Antibody recognition of a bacterial HMA domain

The target is a bacterial protein containing a heavy-metal-associated (HMA) domain, and the binder is an antibody Fv. All structures and binding outcomes described here are computed predictions rather than measurements.

Target sequence: MNDLTFAVSGLTCQGCVRSVTKAIQKSDPQAQVEVNLDEMKLKAQTQLSAAELQARIEAAGFSGHEIAV

Starting design: VH: QVQLVQSGAEVKKPGASVKVSCKASGYTFTFANISWVRQAPGQGIEWMGWIILDNGNANYAQKVQGRVTMTTDRSTSTAYMDLRSLRSDDTAVYYCARYGVERITGGRLSKAKWVWGQGTTVTVSS VL: DVVMTQSPLSLPVTLGQPASISCRSSQSLLDSDENSYLNWFQQRPGQSPRRLIYKASNRVSGVPDRFSGSGSGTDFTLKISRVEAEDVGFYYCMQMAEFSFTFGGGTKVEIK

Folding the sequences together gives this model.
């Protein structure tokens, strides 16, 4: 189980959050995803690697970059 | 301090096209979206769509779908909105608006903020 | 699309007196995080819009504390506790709950 934090461009509304959450949960149904729209920040507790999580964010049409905590 | 500077006013005839530019200064171009809205004289604000600056993916409002194209040019830090097949009811002030973050001291990210361009008046008349 | 309905459309007010603007959405803007994704914008004459309030009640940094927002779900209010001359202009609510952002029709605030 990984704790990952990403900056995600394109997250402007709650519908966007639901879309990216669904894309992540398609690959990891147990993933816990928290998004802060005011910081364009996504936190995930997931079995996915950072590379896999980035790919899921991009598959949803957004742009993700892992950031250090 | 992020600024968005838009191209100048345009006067067009019905059936023509207009391309409005929105140049960013004082910030990184990425980590943001550009929305385009318009405001007809004496009317409220209408959202036209947005583009993700990082990857160029755009989403358009249904009312203008098929007549609008939104693009970016990263080398000039400029976003564009091209509206085709102009009609008299396209007469409006067109605004770009950036919603995004910036890298700040220590490699951290700022809070996301809205920054608006000054507006571009487009007049469509015979 | 989410329809946003503002009232009143015109709000003449005496300097120093309070002003109140209502916004109603056709569907709930409330999310599972208990926040309502409703913004308030001010547009002074001849200027671009500026955001005052986000998530229904949070004032943007630099916005005077005479501006406050309240409400949840479908009913929202913007209040100006004491109107100043610089507050003249249009005020719009905007939902950011769904794609295809939508604005209310606007409320013109003017000094009578």

Residues are numbered sequentially along each chain, not by an antibody scheme. Binder residues are labelled VH or VL.

The starting design straddles the target's Gly10 to Cys13 loop and the beginning of the following helix. CDR-H1 and CDR-H2 cover the side bearing target Ser9, Gly10, Gly61 to Ser63 and His65. CDR-H3 reaches target Leu37 to Met40, where VH Ala112 forms a main-chain hydrogen bond with target Asp38. CDR-L3 runs along target Thr12 to Cys16, while VL Asp31 and VL Glu98 form salt bridges with target Arg18. Each variant makes a single replacement in the best design so far and is compared with it.

1. VL Y37R, in CDR-L1, comes out ahead in the prediction. The tyrosine hydrogen-bonds to target Gln14 and rests against Gln14 and Leu37. Arginine keeps the Leu37 contact, hydrogen-bonds to the target's Thr12 backbone and forms a salt bridge with its Asp38. Elsewhere, CDR-H2 gains hydrogen bonds to target His65 and the Phe62 backbone, while VL Asp31 loses its polar links to target Gln14 and Arg18. A positive charge beside the acidic loop plausibly drives the gain, and this variant becomes the best design so far.

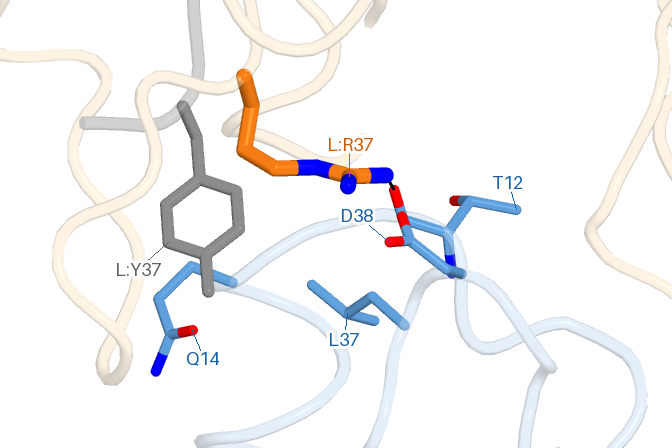
VL Y37R is shown with target Thr12, Gln14, Leu37 and Asp38, the old side chain in gray, the new one in orange and the target's residues in blue. Each close-up shows one of several predicted models, with close polar atoms joined by dashes; the text goes by what most predictions agree on, which may be fewer bonds.

2. VL F99T, in CDR-L3, leaves predicted binding about the same. The phenylalanine lies against target Gly15, Cys16 and Phe62, whereas threonine only grazes Cys13 and Cys16. The ring's contacts appear dispensable, but removing them brings no benefit, so VL Phe99 stays.

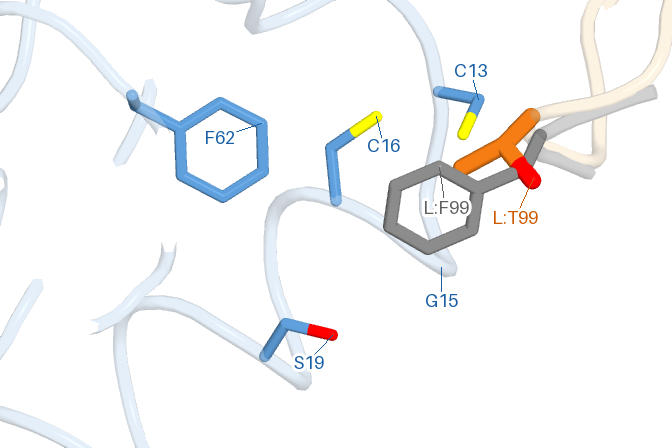
VL F99T is shown with target Cys13, Gly15, Cys16, Ser19 and Phe62.

3. VH K111S, in CDR-H3, has no clear predicted effect and is not kept. Lysine and serine both make only glancing contact with target Asp38. The lysine forms no salt bridge there, which may be why its charge is not missed.

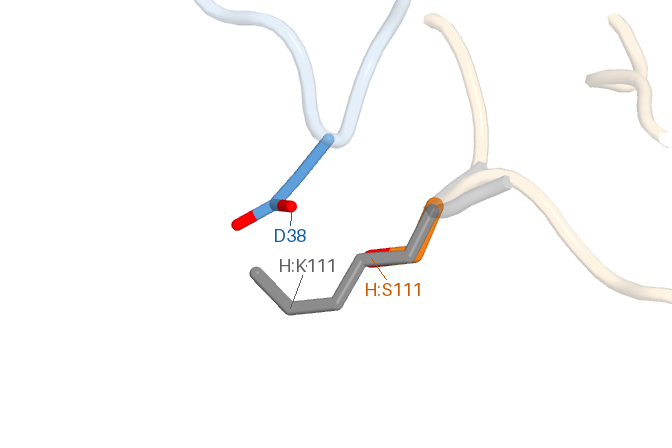
VH K111S is shown beside target Asp38.

4. VL A97Y, in CDR-L3, gives a better predicted binder. Alanine forms main-chain hydrogen bonds with target Gln14 and Gly15, at the start of the helix. Tyrosine preserves them and also lays its side chain against Gln14, probably burying more surface without disturbing the backbone pairing. Although VL Arg37 loses its hydrogen bond to target Thr12, the variant becomes the best design so far.

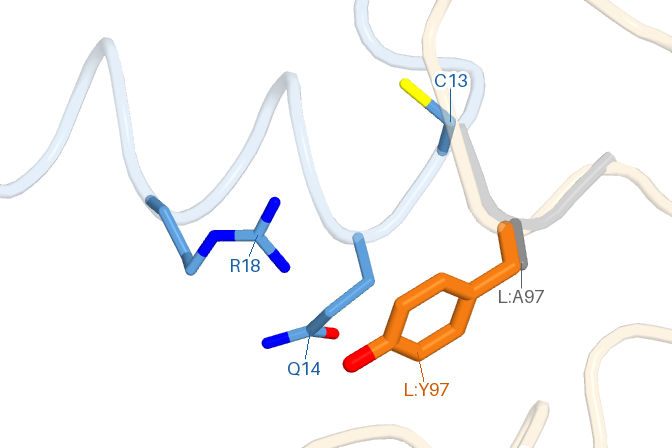
VL A97Y is shown with target Cys13, Gln14 and Arg18.

5. VH V101P, in CDR-H3, is expected to hurt binding. Valine fits against target Glu39 and Met40, while proline merely brushes Met40. VH Leu109 also loses target Ile67, and a new hydrogen bond from the VH Ala32 backbone to target Ser9 does not compensate. The branched side chain seems to cover this patch better than a ring that constrains the loop, and valine is retained.

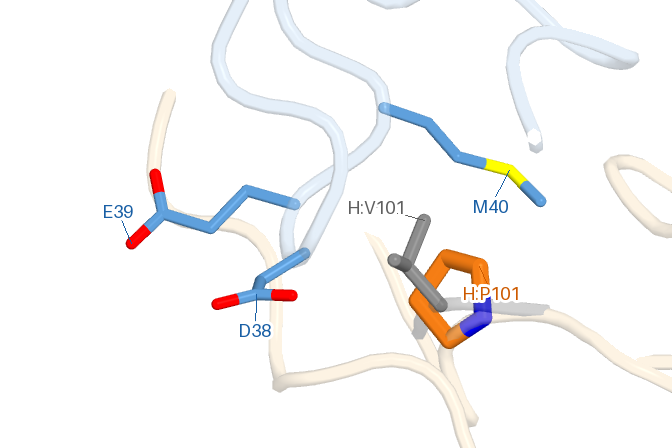
VH V101P is shown with target Asp38, Glu39 and Met40.

6. VL K55R, in CDR-L2, comes out level in the prediction. Either residue lies against target Asp38 and forms a salt bridge with it, so the two positive groups appear interchangeable. VH Leu109 loses its contact with target Ile67 at no evident cost. The lysine stays.

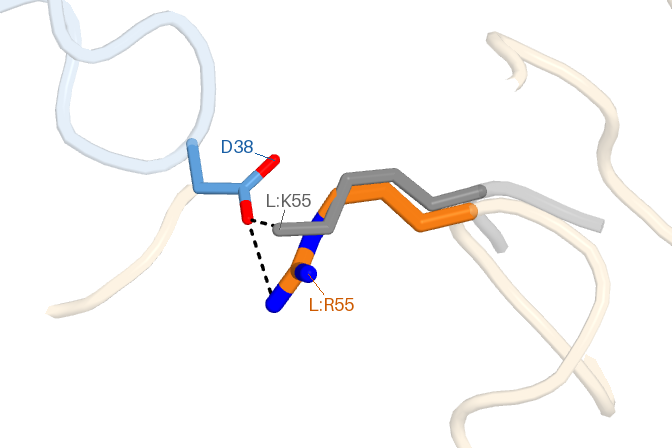
VL K55R is shown beside target Asp38.

7. VH F31Y, in CDR-H1, is expected neither to help nor to hurt, and is set aside. Both rings contact target Ala7 and His65. The variant adds a hydrogen bond to target Ser9, but it comes from the binder's backbone, and the new hydroxyl gains no evident partner.

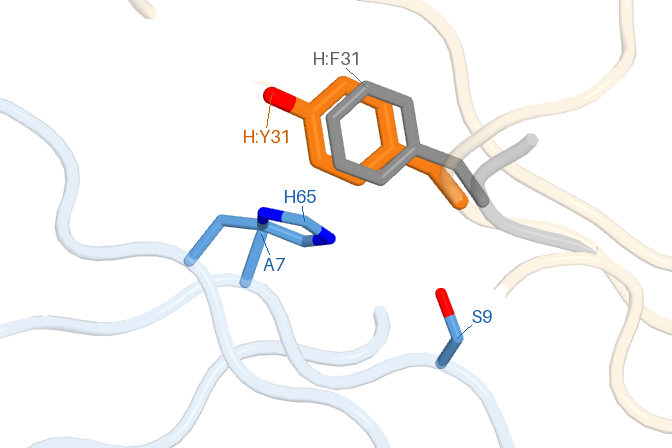
VH F31Y is shown with target Ala7, Ser9 and His65.

8. VL Y97P, in CDR-L3, falls far behind in the prediction. Proline keeps the main-chain hydrogen bond with target Gln14, but loses the one with Gly15 and the tyrosine's side-chain contact with Gln14. VL Lys55 also sits less closely against target Asp38. Since alanine and tyrosine both support the full backbone pairing, proline's restricted geometry is a likely cause. Tyrosine remains.

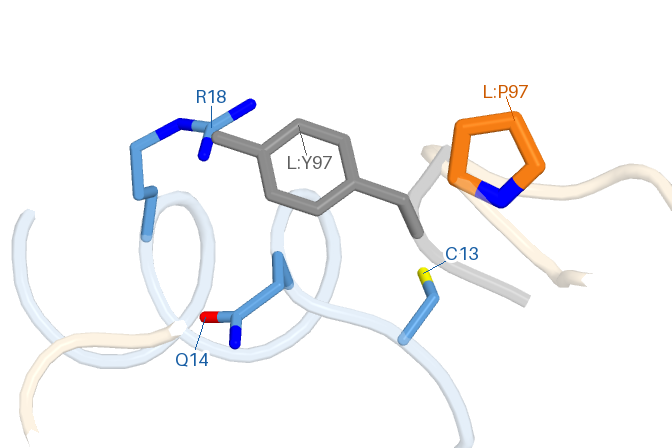
VL Y97P is shown with target Cys13, Gln14 and Arg18.

9. With VH K111Y, in CDR-H3, the prediction is essentially unchanged. Tyrosine settles against target Asp38 and Glu39, which lysine hardly reaches, while VH Trp50 loses contact with target Gly10. Lysine, serine and tyrosine all fare alike, suggesting that this side chain contributes little. The replacement is not adopted.

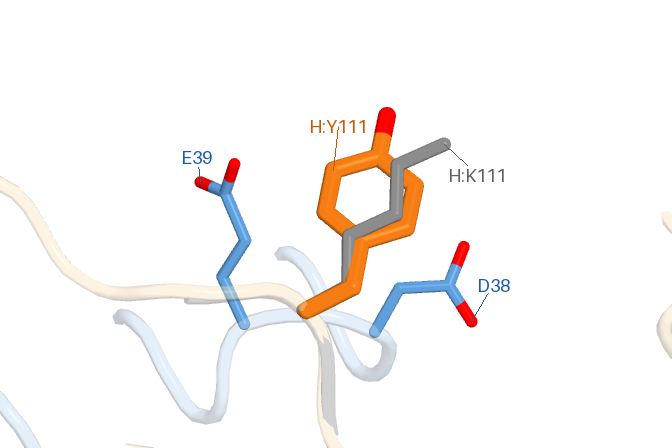
VH K111Y is shown with target Asp38 and Glu39.

10. VL F101G, in CDR-L3, gives a much poorer predicted binder and is dropped. The phenylalanine touches target Thr12 and Cys13 only lightly, and glycine makes no lasting contact. VL Met96 moves against target Thr12, while VL Phe99 and VL Lys55 ease away from target Gly15 and Asp38, respectively. These small changes hardly explain so large a loss. The ring may instead support CDR-L3 or the junction of VH and VL.

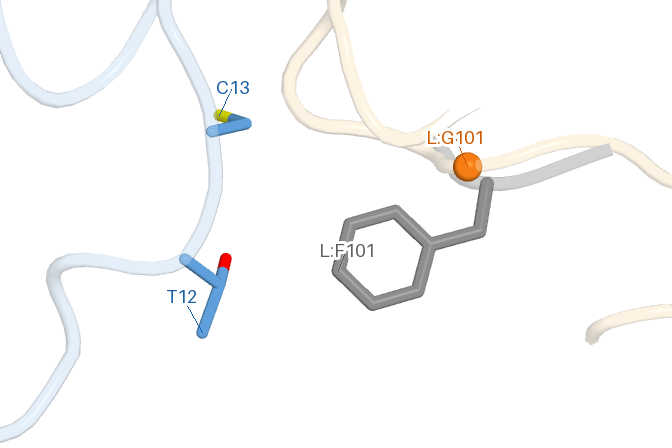
VL F101G is shown with target Thr12 and Cys13.

11. VL D33R, in CDR-L1, makes no appreciable difference to predicted binding. Aspartate skims target Val35, whereas arginine hydrogen-bonds to its backbone, and VL Phe99 loses contact with target Phe62. A peripheral hydrogen bond may do little more than replace one to water. The best design so far stands.

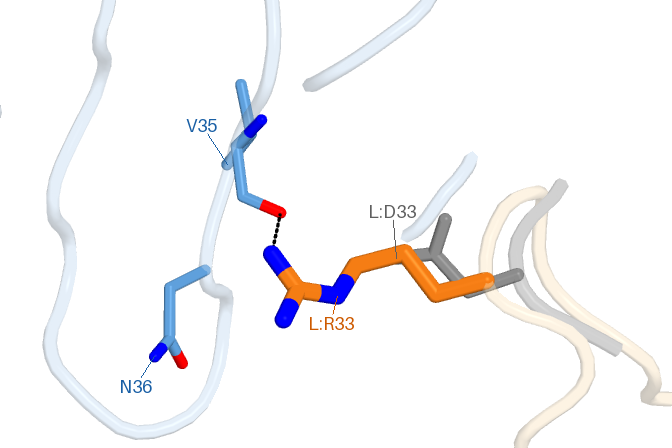
VL D33R is shown with target Val35 and Asn36.

12. For VH Y99W, in CDR-H3, the predicted effect is negative. Tryptophan contacts target Thr12 and Met40 just as tyrosine does. VL Phe99 loses target Phe62, but that also happens harmlessly in the preceding variant, so the contacts leave the result unexplained. The larger ring may fit this central site less well, and tyrosine is kept.

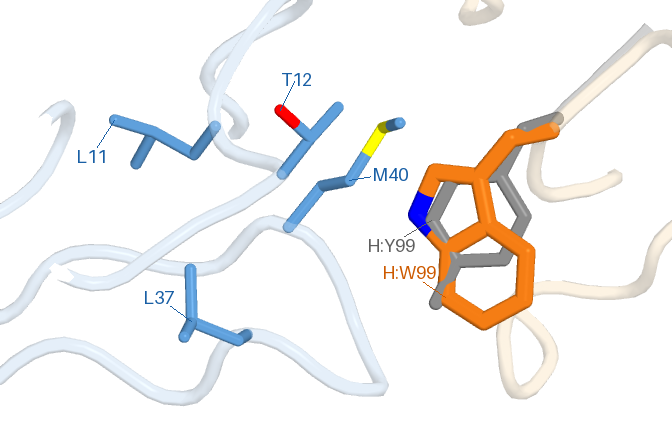
VH Y99W is shown with target Leu11, Thr12, Leu37 and Met40.

13. VH G100L, in CDR-H3, is expected to hurt binding badly. Glycine just reaches target Met40, and leucine finds no stable contact. Further along the loop, VH Leu109 leaves target Ala7 and Ile67, and VH Ala112 loses its main-chain hydrogen bond with target Asp38. This suggests that glycine permits a loop shape or close fit that a bulky residue cannot. The glycine stays.

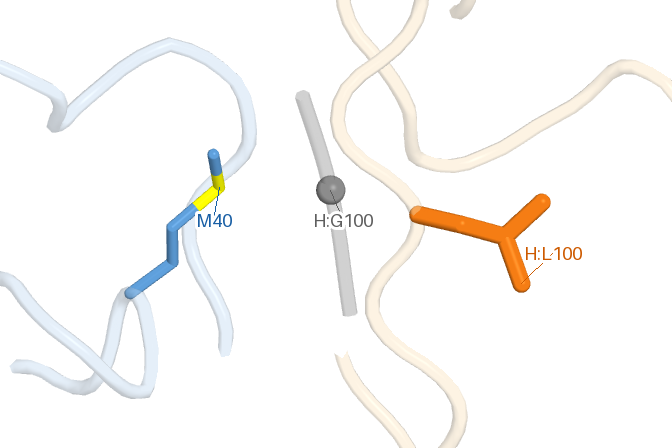
VH G100L is shown beside target Met40.

14. VH I52L, in CDR-H2, comes out behind in the prediction and is not carried forward. Both isomers contact target Ser9, Gly10 and Phe62, though the variant loses the hydrogen bond from VH Asn33 to the target's Gly10 backbone. With the same partners on either side of the change, the cause is uncertain. Isoleucine's branching near the backbone may suit this surface better.

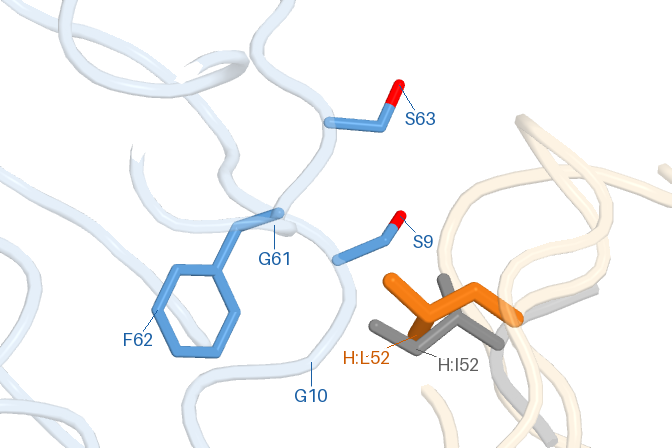
VH I52L is shown with target Ser9, Gly10, Gly61, Phe62 and Ser63.

15. For VL M96V, in CDR-L3, the predicted effect is strongly negative. Both residues make only light contact with target Thr12, Cys13 and Gln14. VH Tyr99 gains a hydrogen bond to the target's Leu37 backbone, but VL Phe99 pulls away from target Cys13, Gly15 and Phe62. Because that ring proved replaceable, its withdrawal is more likely a sign of an altered loop than the cause of the loss. Methionine is retained.

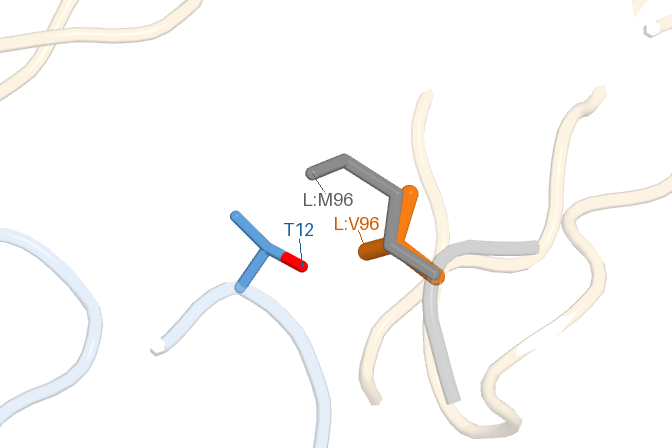
VL M96V is shown beside target Thr12.

16. VH N33I, in CDR-H1, is expected to help binding. Asparagine hydrogen-bonds to the target's Gly10 backbone, and isoleucine gives this up for close contact with target Thr12. Nonpolar contact with the threonine appears to be worth more than the polar bond, which also makes that bond a doubtful explanation for the VH I52L result. This variant becomes the best design so far.

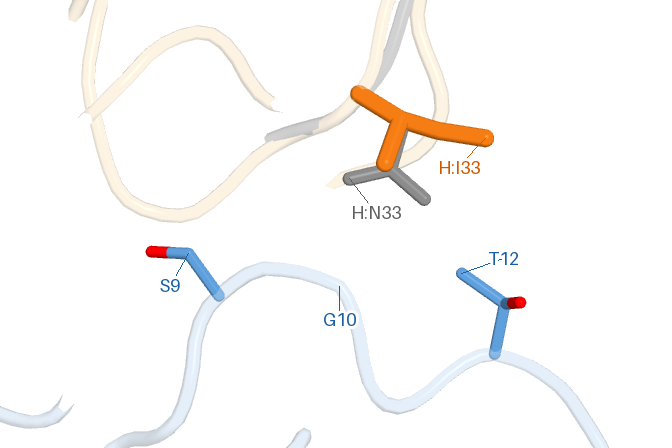
VH N33I is shown with target Ser9, Gly10 and Thr12.

17. VH L109R, in CDR-H3, finishes about even in the prediction. Leucine rests on target Ala7, Glu39 and Ile67, while arginine holds no consistent contact, even with the acidic Glu39. This patch seems to contribute little, and the leucine is left in place.

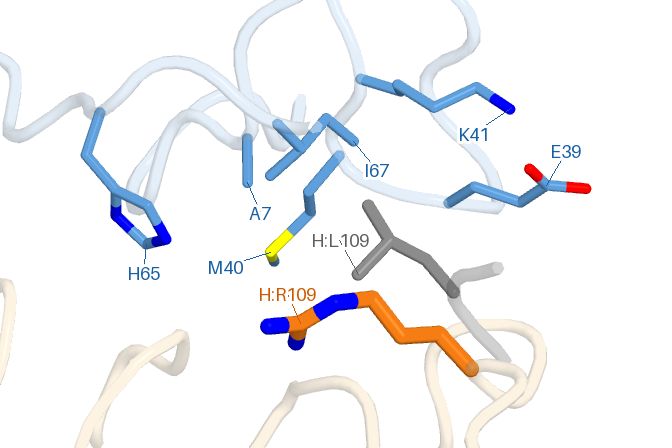
VH L109R is shown with target Ala7, Glu39, Met40, Lys41, His65 and Ile67.

18. The predicted effect of VL D33Y, in CDR-L1, is neutral. Where aspartate scarcely meets target Val35, tyrosine lies against Glu34 and Val35 and hydrogen-bonds to the Val35 backbone. As with arginine here, added contact at the rim seems to earn nothing, and the replacement is not kept.

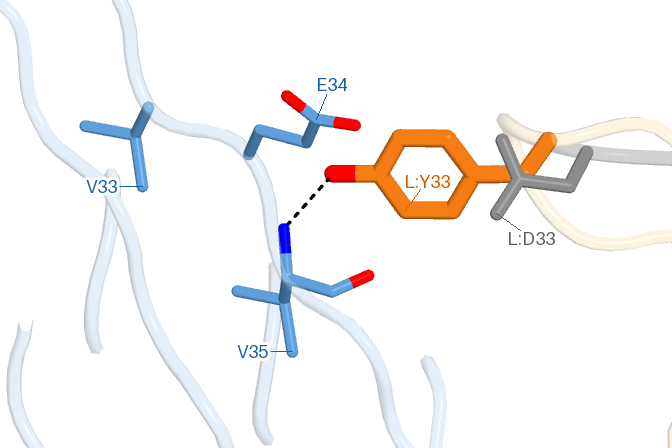
VL D33Y is shown with target Val33, Glu34 and Val35.

The best design overall is variant 16, which combines VL Y37R, VL A97Y and VH N33I. It comes out far ahead of the starting design in the prediction, and its interface is modelled with confidence.

Final design: VH: QVQLVQSGAEVKKPGASVKVSCKASGYTFTFAIISWVRQAPGQGIEWMGWIILDNGNANYAQKVQGRVTMTTDRSTSTAYMDLRSLRSDDTAVYYCARYGVERITGGRLSKAKWVWGQGTTVTVSS VL: DVVMTQSPLSLPVTLGQPASISCRSSQSLLDSDENSRLNWFQQRPGQSPRRLIYKASNRVSGVPDRFSGSGSGTDFTLKISRVEAEDVGFYYCMQMYEFSFTFGGGTKVEIK

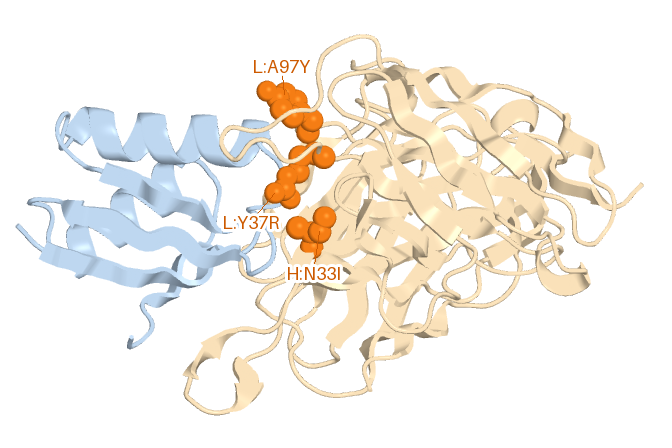
The whole final complex is shown with the target in pale blue, the binder in pale orange and the side chains that differ from the start as orange spheres.

The predictions favor a binder that closely covers the target's Thr12 to Gly15 segment and offers positive charge to its Asp38. Arginine at VL 37 supplies that charge, alongside either lysine or arginine at VL 55. At VL 97 they favor tyrosine, with its ring against target Gln14 and its backbone paired with Gln14 and Gly15. Nonpolar shape matters around target Ser9 to Thr12 and Met40, where the preferred residues are VH Ile33, Ile52, Tyr99 and Val101. The hydrogen bonds from VH Asp54, Asn55 and Asn57, and the salt bridge from VL Glu98 to target Arg18, are part of the final model, but no variant tests them directly.

The predictions also favor keeping VH Gly100, VL Met96 and VL Phe101, which probably shape the binding loops despite touching the target only lightly. The changes to avoid are proline at VL 97 or VH 101, bulk at VH 100, smaller residues at VL 96 or VL 101, and even the modest changes to leucine at VH 52 or tryptophan at VH 99. VH 31, 109 and 111 and VL 33 and 99 tolerate the replacements tried, and extra contact at these positions brings no predicted gain.